Student: Which surface of the target, a tail completion protein from an uncultured Caudovirales phage, does this 77-residue minibinder cover?

Target: MSESREESLVNLTHHILSTAIESGSRYWADFGTYEWSPRISEVGQDIPFRVTPILVREWEVSEGDTRKMTRVSGEMIGQAIFDICEDPSMPEHWRTKMKELIDEPAGADYDAEDADVILQYVMFKDIVYG

Starting binder: SEAYIAFLRRRLKDLKHAIDLYNDPEFKARMRERRRRNPELDDPPFQKTVPKGPDGSPSPFQQRILEQYAAVEAALQ

In silico complex, binder last:
């Protein structure tokens, strides 16, 4: 059975969150309890990949600044992708990349840097690190 | 299904990238220095990604990543 574009987009948001947790954002953030499905015993059973909402915390902040901590979900990742597309303060190449993800969620390529930018946007509405 | 296979291939790529990062000596040194400088940030529930002990054995987080990699790889066969 083929997957709808909406289903593919939801799947993509969880993959993006996973990529940020596992590698992309580790240079500025640490993460709380990381849980996902399918479990190892279920990987071959065509079960959608989902990440449980997770605490995200800045490692170090400048003296006097407040350390940011937020519980992040796949839904928030999805909202950030849409919001970046419409945010004139974001660099054009990032706005273009987010539109590609929305247009082709099953086929669009992304890397750890893309996942990191999206997570930073969730946290700060801006790119703060890197 | 085609969509499911695409998911598994992407998952495999992401897991491989994470494994490579955690084996990177520069990344490991950076994470150890950050924990040394910020001992209060070692509180639960935050996961540790730095290998334990002088033998460099995988942390619990790294072990879960390695196990998931093997499972996804097997499912693609």
């Amino acid at each position: 059975m083929s997957e709808s574009r909406e289903e593919s987009l939801v799947n993509l948001t969880h993959h993006i969150l996973s990529t940020a947790i596992e590698s992309g954002s580790r240079y500025w953030a640490d993460f709380g309890t990381y849980e996902w499905s399918p479990r190892i015993s279920e990987v071959g059973q065509d079960i959608p990949f989902r990440v449980t909402p997770i605490l995200v915390r800045e490692w170090e902040v400048s003296e006097g600044d407040t350390r940011k901590m937020t519980r992040v979900s796949g839904e928030m990742i999805g909202q950030a992708i849409f919001d970046i597309c419409e945010d004139p303060s974001m660099p054009e190449h990032w706005r273009t990349k987010m539109k590609e993800l929305i247009d082709e969620p099953a086929g669009a390529d992304y890397d750890a840097e893309d996942a990191d930018v999206i997570l930073q946007y969730v946290m700060f509405k801006d790119i703060v690190y890197g | 299904s085609e969509a499911y296979i695409a998911f598994l291939r992407r998952r495999l790529k992401d897991l491989k990238h994470a494994i490579d990062l955690y084996n990177d000596p520069e990344f490991k040194a950076r994470m150890r220095e950050r924990r040394r400088r910020n001992p209060e940030l070692d509180d639960p529930p935050f996961q540790k990604t730095v290998p334990k002990g002088p033998d460099g054995s995988p942390s619990p987080f790294q072990q879960r990543i390695l196990e998931q990699y093997a499972a996804v790889e097997a499912a693609l066969q």

Tutor: It covers a helical face around target H15 to E22, a strand patch around D30, F31 and R57, and loops carrying W36, W59 and Y110. All structures and outcomes here are computed, with no experimental check.

Student: How would you classify the first trial, R37F/N38H/E40K/R64M?

Tutor: Affinity-reducing, by prediction. Binder positions 37 and 38 lose their polar links to target E60. M64 still touches target W36, but lacks arginine's salt bridge to E35 and hydrogen bond to the Y34 backbone. These losses may matter, though no swap is isolated.

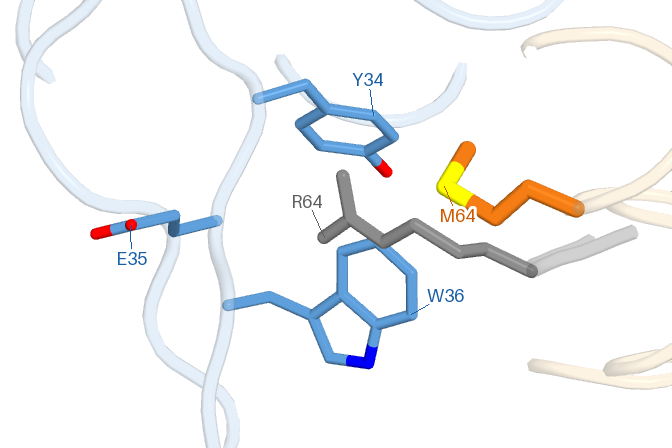
R64M beside target Y34, E35 and W36, with the old side chain gray, the new one orange and target residues blue. Only one of the repeated predictions is pictured each time, with dashes for its possible hydrogen bonds; some don't hold up in repeat predictions, and the text doesn't count them.

Student: Could K13R give a tighter hold?

Tutor: Yes, a tighter predicted hold, and it becomes the running best. On helix 1, arginine keeps lysine's salt bridge to target D109 and adds a hydrogen bond to the Y110 backbone. Its broader charged tip probably serves both partners.

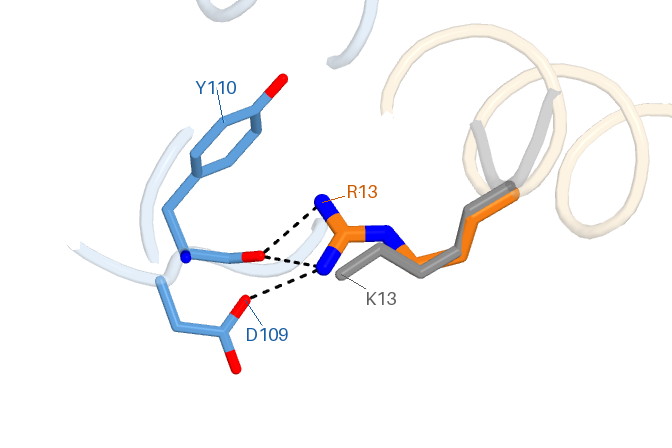
K13R beside target D109 and Y110.

Student: Does D14H/E40D/L41P/Q68F strengthen or weaken the complex?

Tutor: It weakens the modelled complex greatly, and the binder shifts. Position 14 loses hydrogen bonds to target T19 and Y110, and P41 gives up leucine's contacts with target R57, W59 and R67. F68 reaches more hydrophobic surface, but extra contact does not rescue the set.

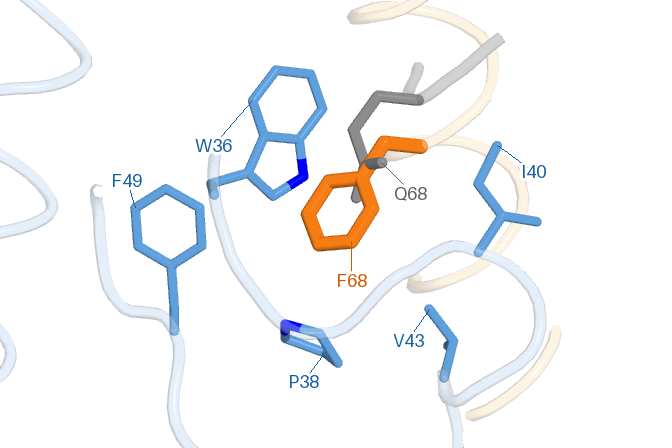
Q68F beside target W36, P38, I40, V43 and F49.

Student: Is Y4H/R11I/F46E/R64F an improvement?

Tutor: No, a large predicted regression, with no reliable placement of the binder. The set removes binder R11's and R64's salt bridges and puts a charge where F46 lay against target F31, L55 and M69. Any of these could contribute.

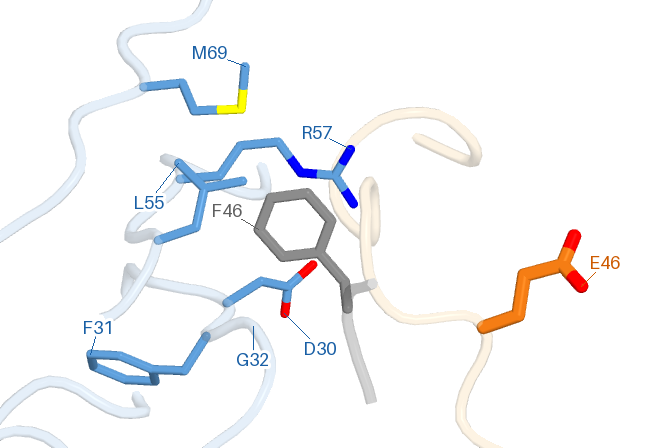
F46E laid onto the earlier pose, beside target D30, F31, G32, L55, R57 and M69.

Student: Tell me what A71R does to affinity.

Tutor: It leaves predicted affinity about unchanged, so we keep alanine. That helix 4 residue touches target I40, whereas arginine finds no lasting partner, suggesting the contact matters little.

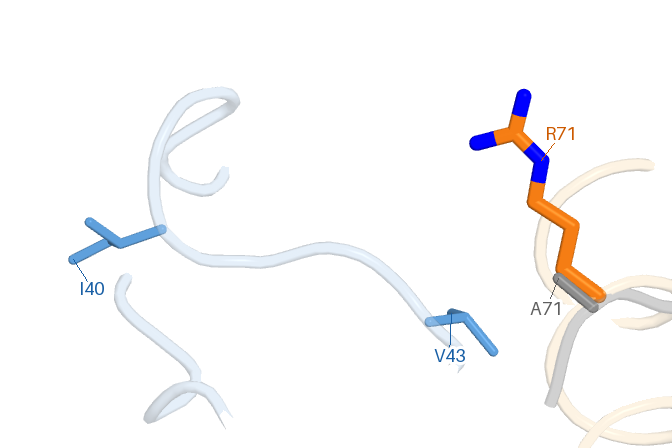
A71R beside target I40 and V43.

Student: How would you classify Q68R?

Tutor: Strongly affinity-reducing in the prediction. Glutamine on helix 4 rests against target W36; with arginine, no trustworthy binding arrangement emerges. A long, charged side chain may fit poorly in this largely hydrophobic spot.

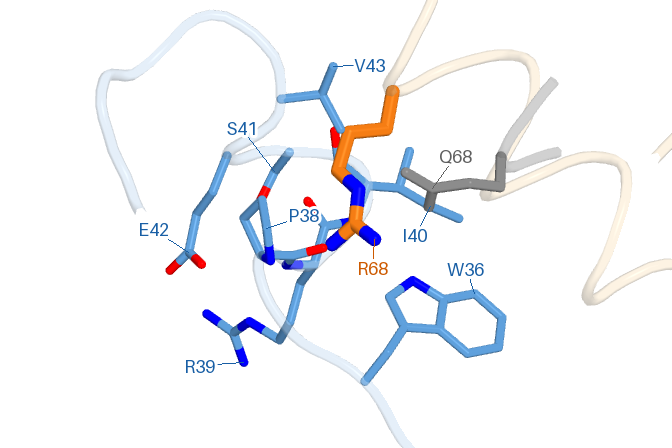
Q68R laid onto the earlier pose, beside target W36 and P38 through V43.

Student: Could Q47G tighten the hold?

Tutor: Yes, the computed hold is tighter, and Q47G joins the running best. Glutamine on helix 3 only grazes target F31 and T33, and glycine makes no steady contact. Elsewhere, binder F7 and L8 gain contact with target I40, so the benefit may come indirectly from resettling.

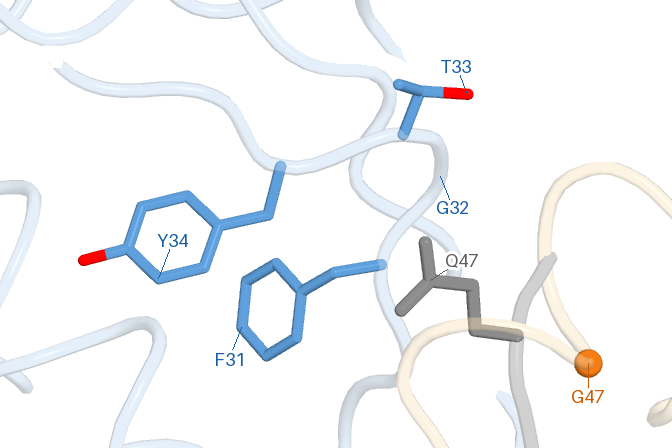
Q47G beside target F31, G32, T33 and Y34.

Student: Does Y22F strengthen or weaken the complex?

Tutor: It weakens it greatly in the model. Tyrosine on helix 1 lies against target E22 and hydrogen-bonds to its backbone. Phenylalanine loses both interactions, suggesting that the hydroxyl anchors the ring.

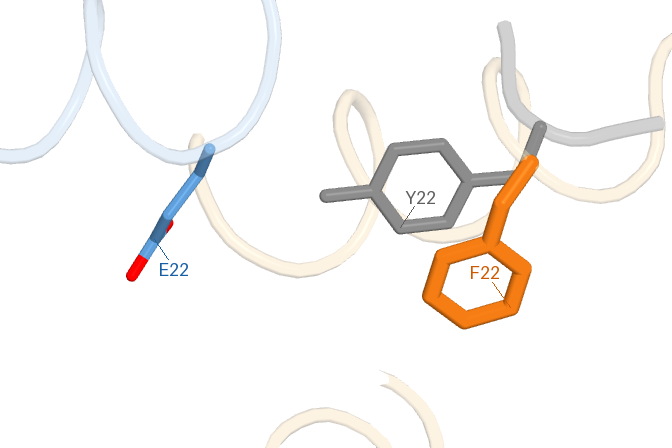
Y22F beside target E22.

Student: Does L41F improve binding?

Tutor: No, it is a large predicted regression. The loop leucine touches target R57, W59 and R67, and its backbone bonds to R57. Phenylalanine touches more residues but loses that bond, while binder R34 loses its salt bridge to target D30. The ring may disturb the local fit.

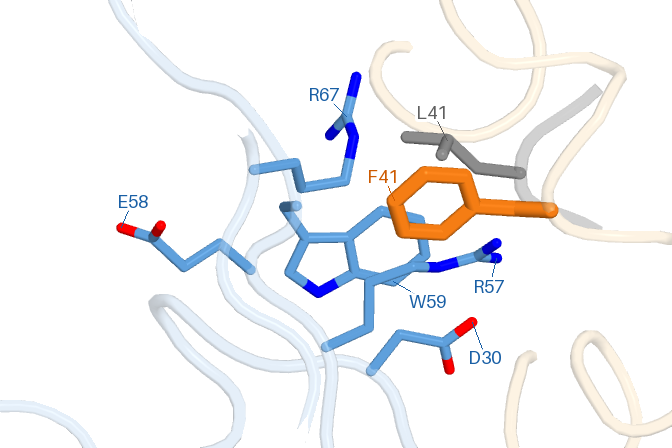
L41F beside target D30, R57, E58, W59 and R67.

Student: What does A3R do to affinity?

Tutor: It lowers predicted affinity. Alanine, early in helix 1, only brushes target E3. Arginine lies against it without forming a salt bridge, and binder F7 leaves target I40 and V43. A nearby opposite charge does not guarantee a gain.

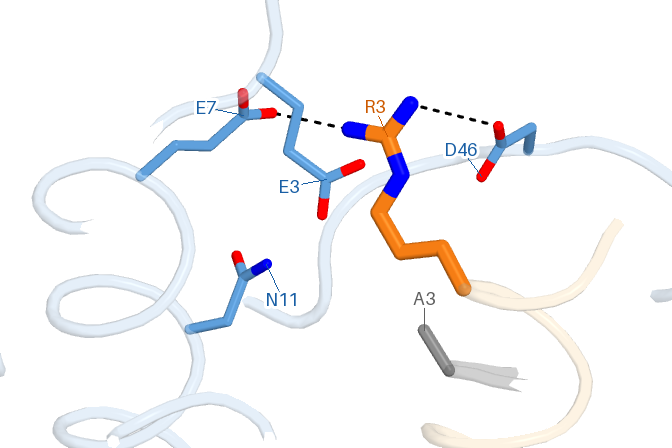
A3R beside target E3, E7, N11 and D46.

Student: Where does R34G fall?

Tutor: It is predicted to be strongly affinity-reducing. Arginine on helix 2 pairs with target D30 and rests on W59, despite the like charge of R57 nearby. Glycine loses the pairing and most of that contact, and may also loosen the helix.

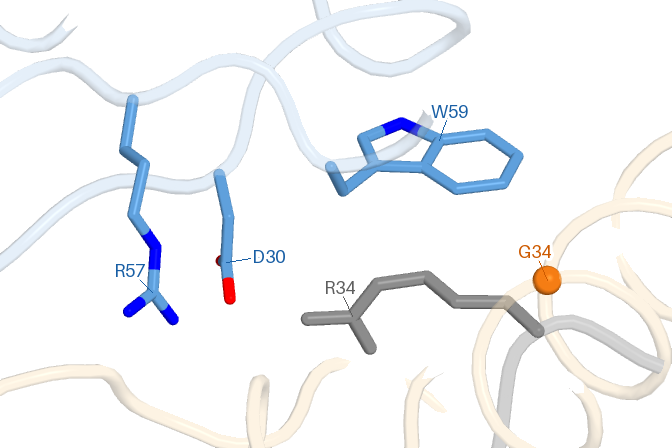
R34G beside target D30, R57 and W59.

Student: Could R11L give a tighter hold?

Tutor: No, a far looser predicted hold, with no dependable pose. Arginine on helix 1 hydrogen-bonds to target S18, pairs with E22 and touches F49. Leucine offers only hydrophobic contact, as did isoleucine in the earlier set, so the polar tip seems important.

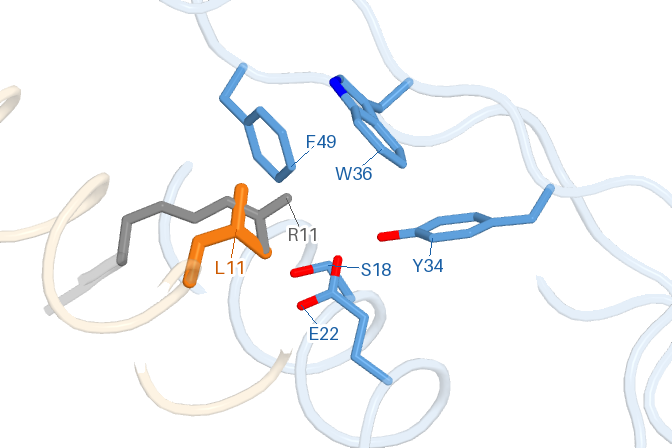
R11L laid onto the earlier pose, beside target S18, E22, Y34, W36 and F49.

Student: Does R30F/N38Q/L41Y/F46T strengthen or weaken the complex?

Tutor: It greatly weakens the predicted complex, and the pose moves. Binder position 30 loses its salt bridge to target E60, Y41 lacks leucine's backbone bond to target R57, and T46 leaves the strand patch. Q38 gains a bond to the target W59 backbone, but individual effects cannot be separated.

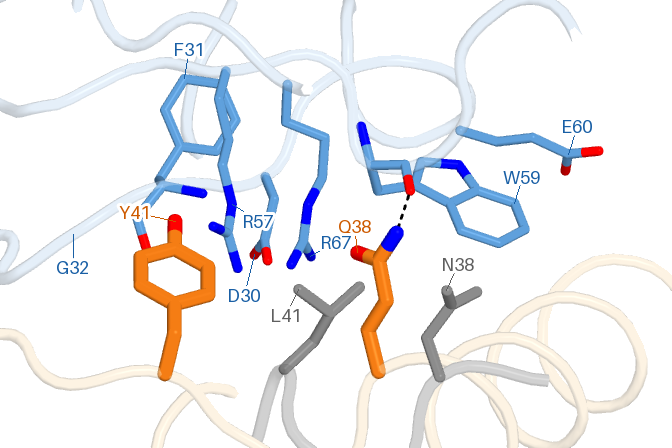
L41Y and N38Q, with the old binder laid onto the new pose, near target D30, R57, W59 and R67.

Student: Is P51N an improvement?

Tutor: No, a large computed regression. This loop proline rests against target R26. Asparagine does not, and binder L21 loses R26 too. Proline's rigid ring may both supply contact and shape the loop.

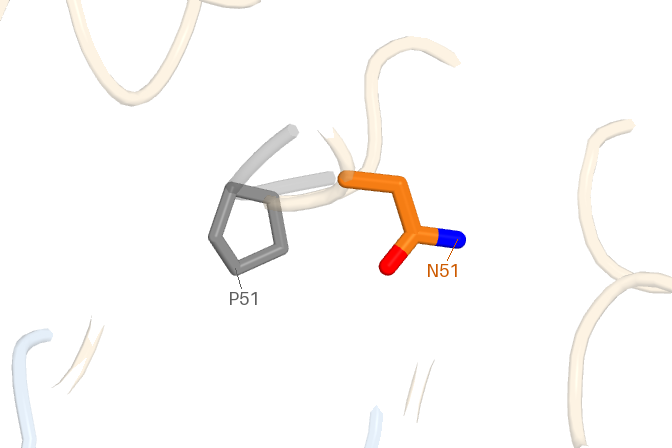
P51N, with the old binder laid onto the new pose and no target residue close enough to draw.

Student: Tell me what Y4H/D14H/K48D/Q68H does to affinity.

Tutor: It raises predicted affinity, and the whole set enters the running best. Where tyrosine touched target V43, H4 hydrogen-bonds to the backbone of V43, G44 and Q45. H14 keeps aspartate's bonds to target T19 and Y110 and adds one to the Y110 backbone. D48 bonds to target T33, where lysine had no partner, and H68 adds a bond to target W36.

Histidine can both pack and hydrogen-bond, which may suit these sites, but no swap earns individual credit. Y4H and D14H also appeared in losing sets, so a losing set does not condemn every member.

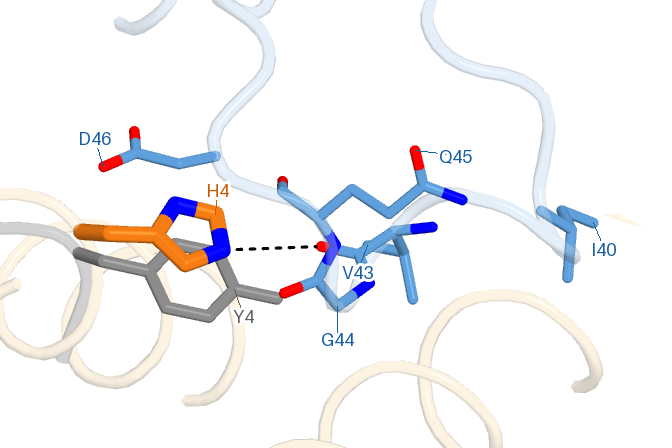
Y4H beside target I40, V43, G44, Q45 and D46.

Student: How would you classify F46M?

Tutor: Strongly affinity-reducing, as modelled. Phenylalanine on helix 3 spans target D30, F31, G32, L55, R57 and M69. Methionine keeps F31 and G32 but otherwise lies toward T33 and Y34. Together with the glutamate and threonine sets, this suggests the patch needs a broad ring.

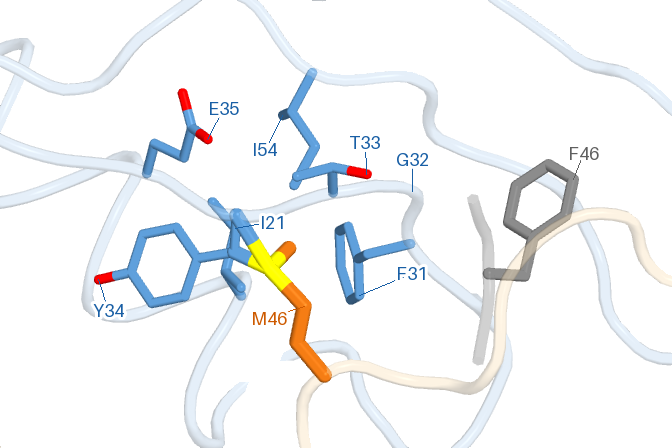
F46M, with the old binder laid onto the new pose, near target F31, G32, T33 and Y34.

Student: Could P51T tighten the hold?

Tutor: No, the predicted hold is looser. As with asparagine, both this position and binder L21 lose target R26, which again suggests that proline organizes this contact.

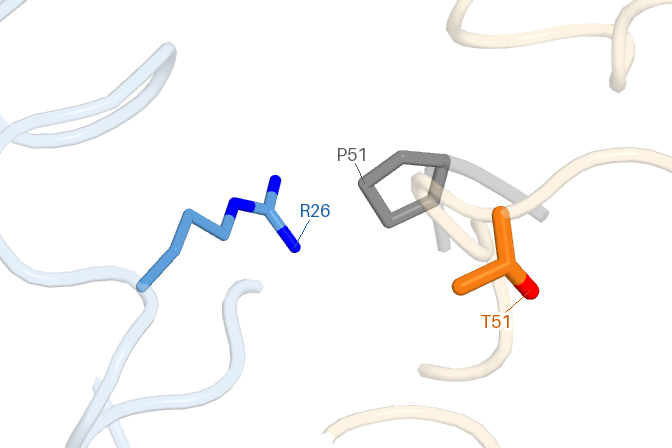
P51T beside target R26.

Student: Which design comes out best overall?

Tutor: The one carrying Y4H/K13R/D14H/Q47G/K48D/Q68H. It is predicted to bind far better than the start, with a confidently modelled interface.

Final binder: SEAHIAFLRRRLRHLKHAIDLYNDPEFKARMRERRRRNPELDDPPFGDTVPKGPDGSPSPFQQRILEHYAAVEAALQ

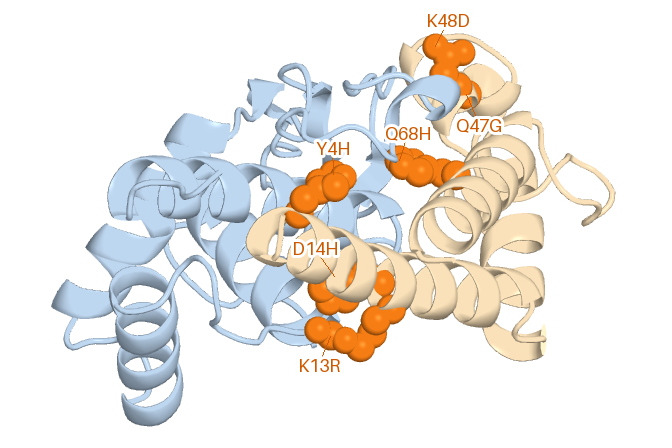
The final complex, with the target pale blue, the binder pale orange and side chains that differ from the start as orange spheres.

Student: So what does this target want from a binder?

Tutor: The predictions favor arginines at binder positions 11, 13 and 34, facing target E22, D109 and D30. They favor Y22's hydroxyl at the target E22 backbone, F46's ring on the strand patch, P51 against target R26, and glycine at 47. Histidines at 4, 14 and 68 with aspartate at 48 are favored as a group.

They argue against stripping polar groups from binder positions 11, 22 or 34, replacing F46 or P51, putting an aromatic ring at 41, or placing arginine at 3 or 68.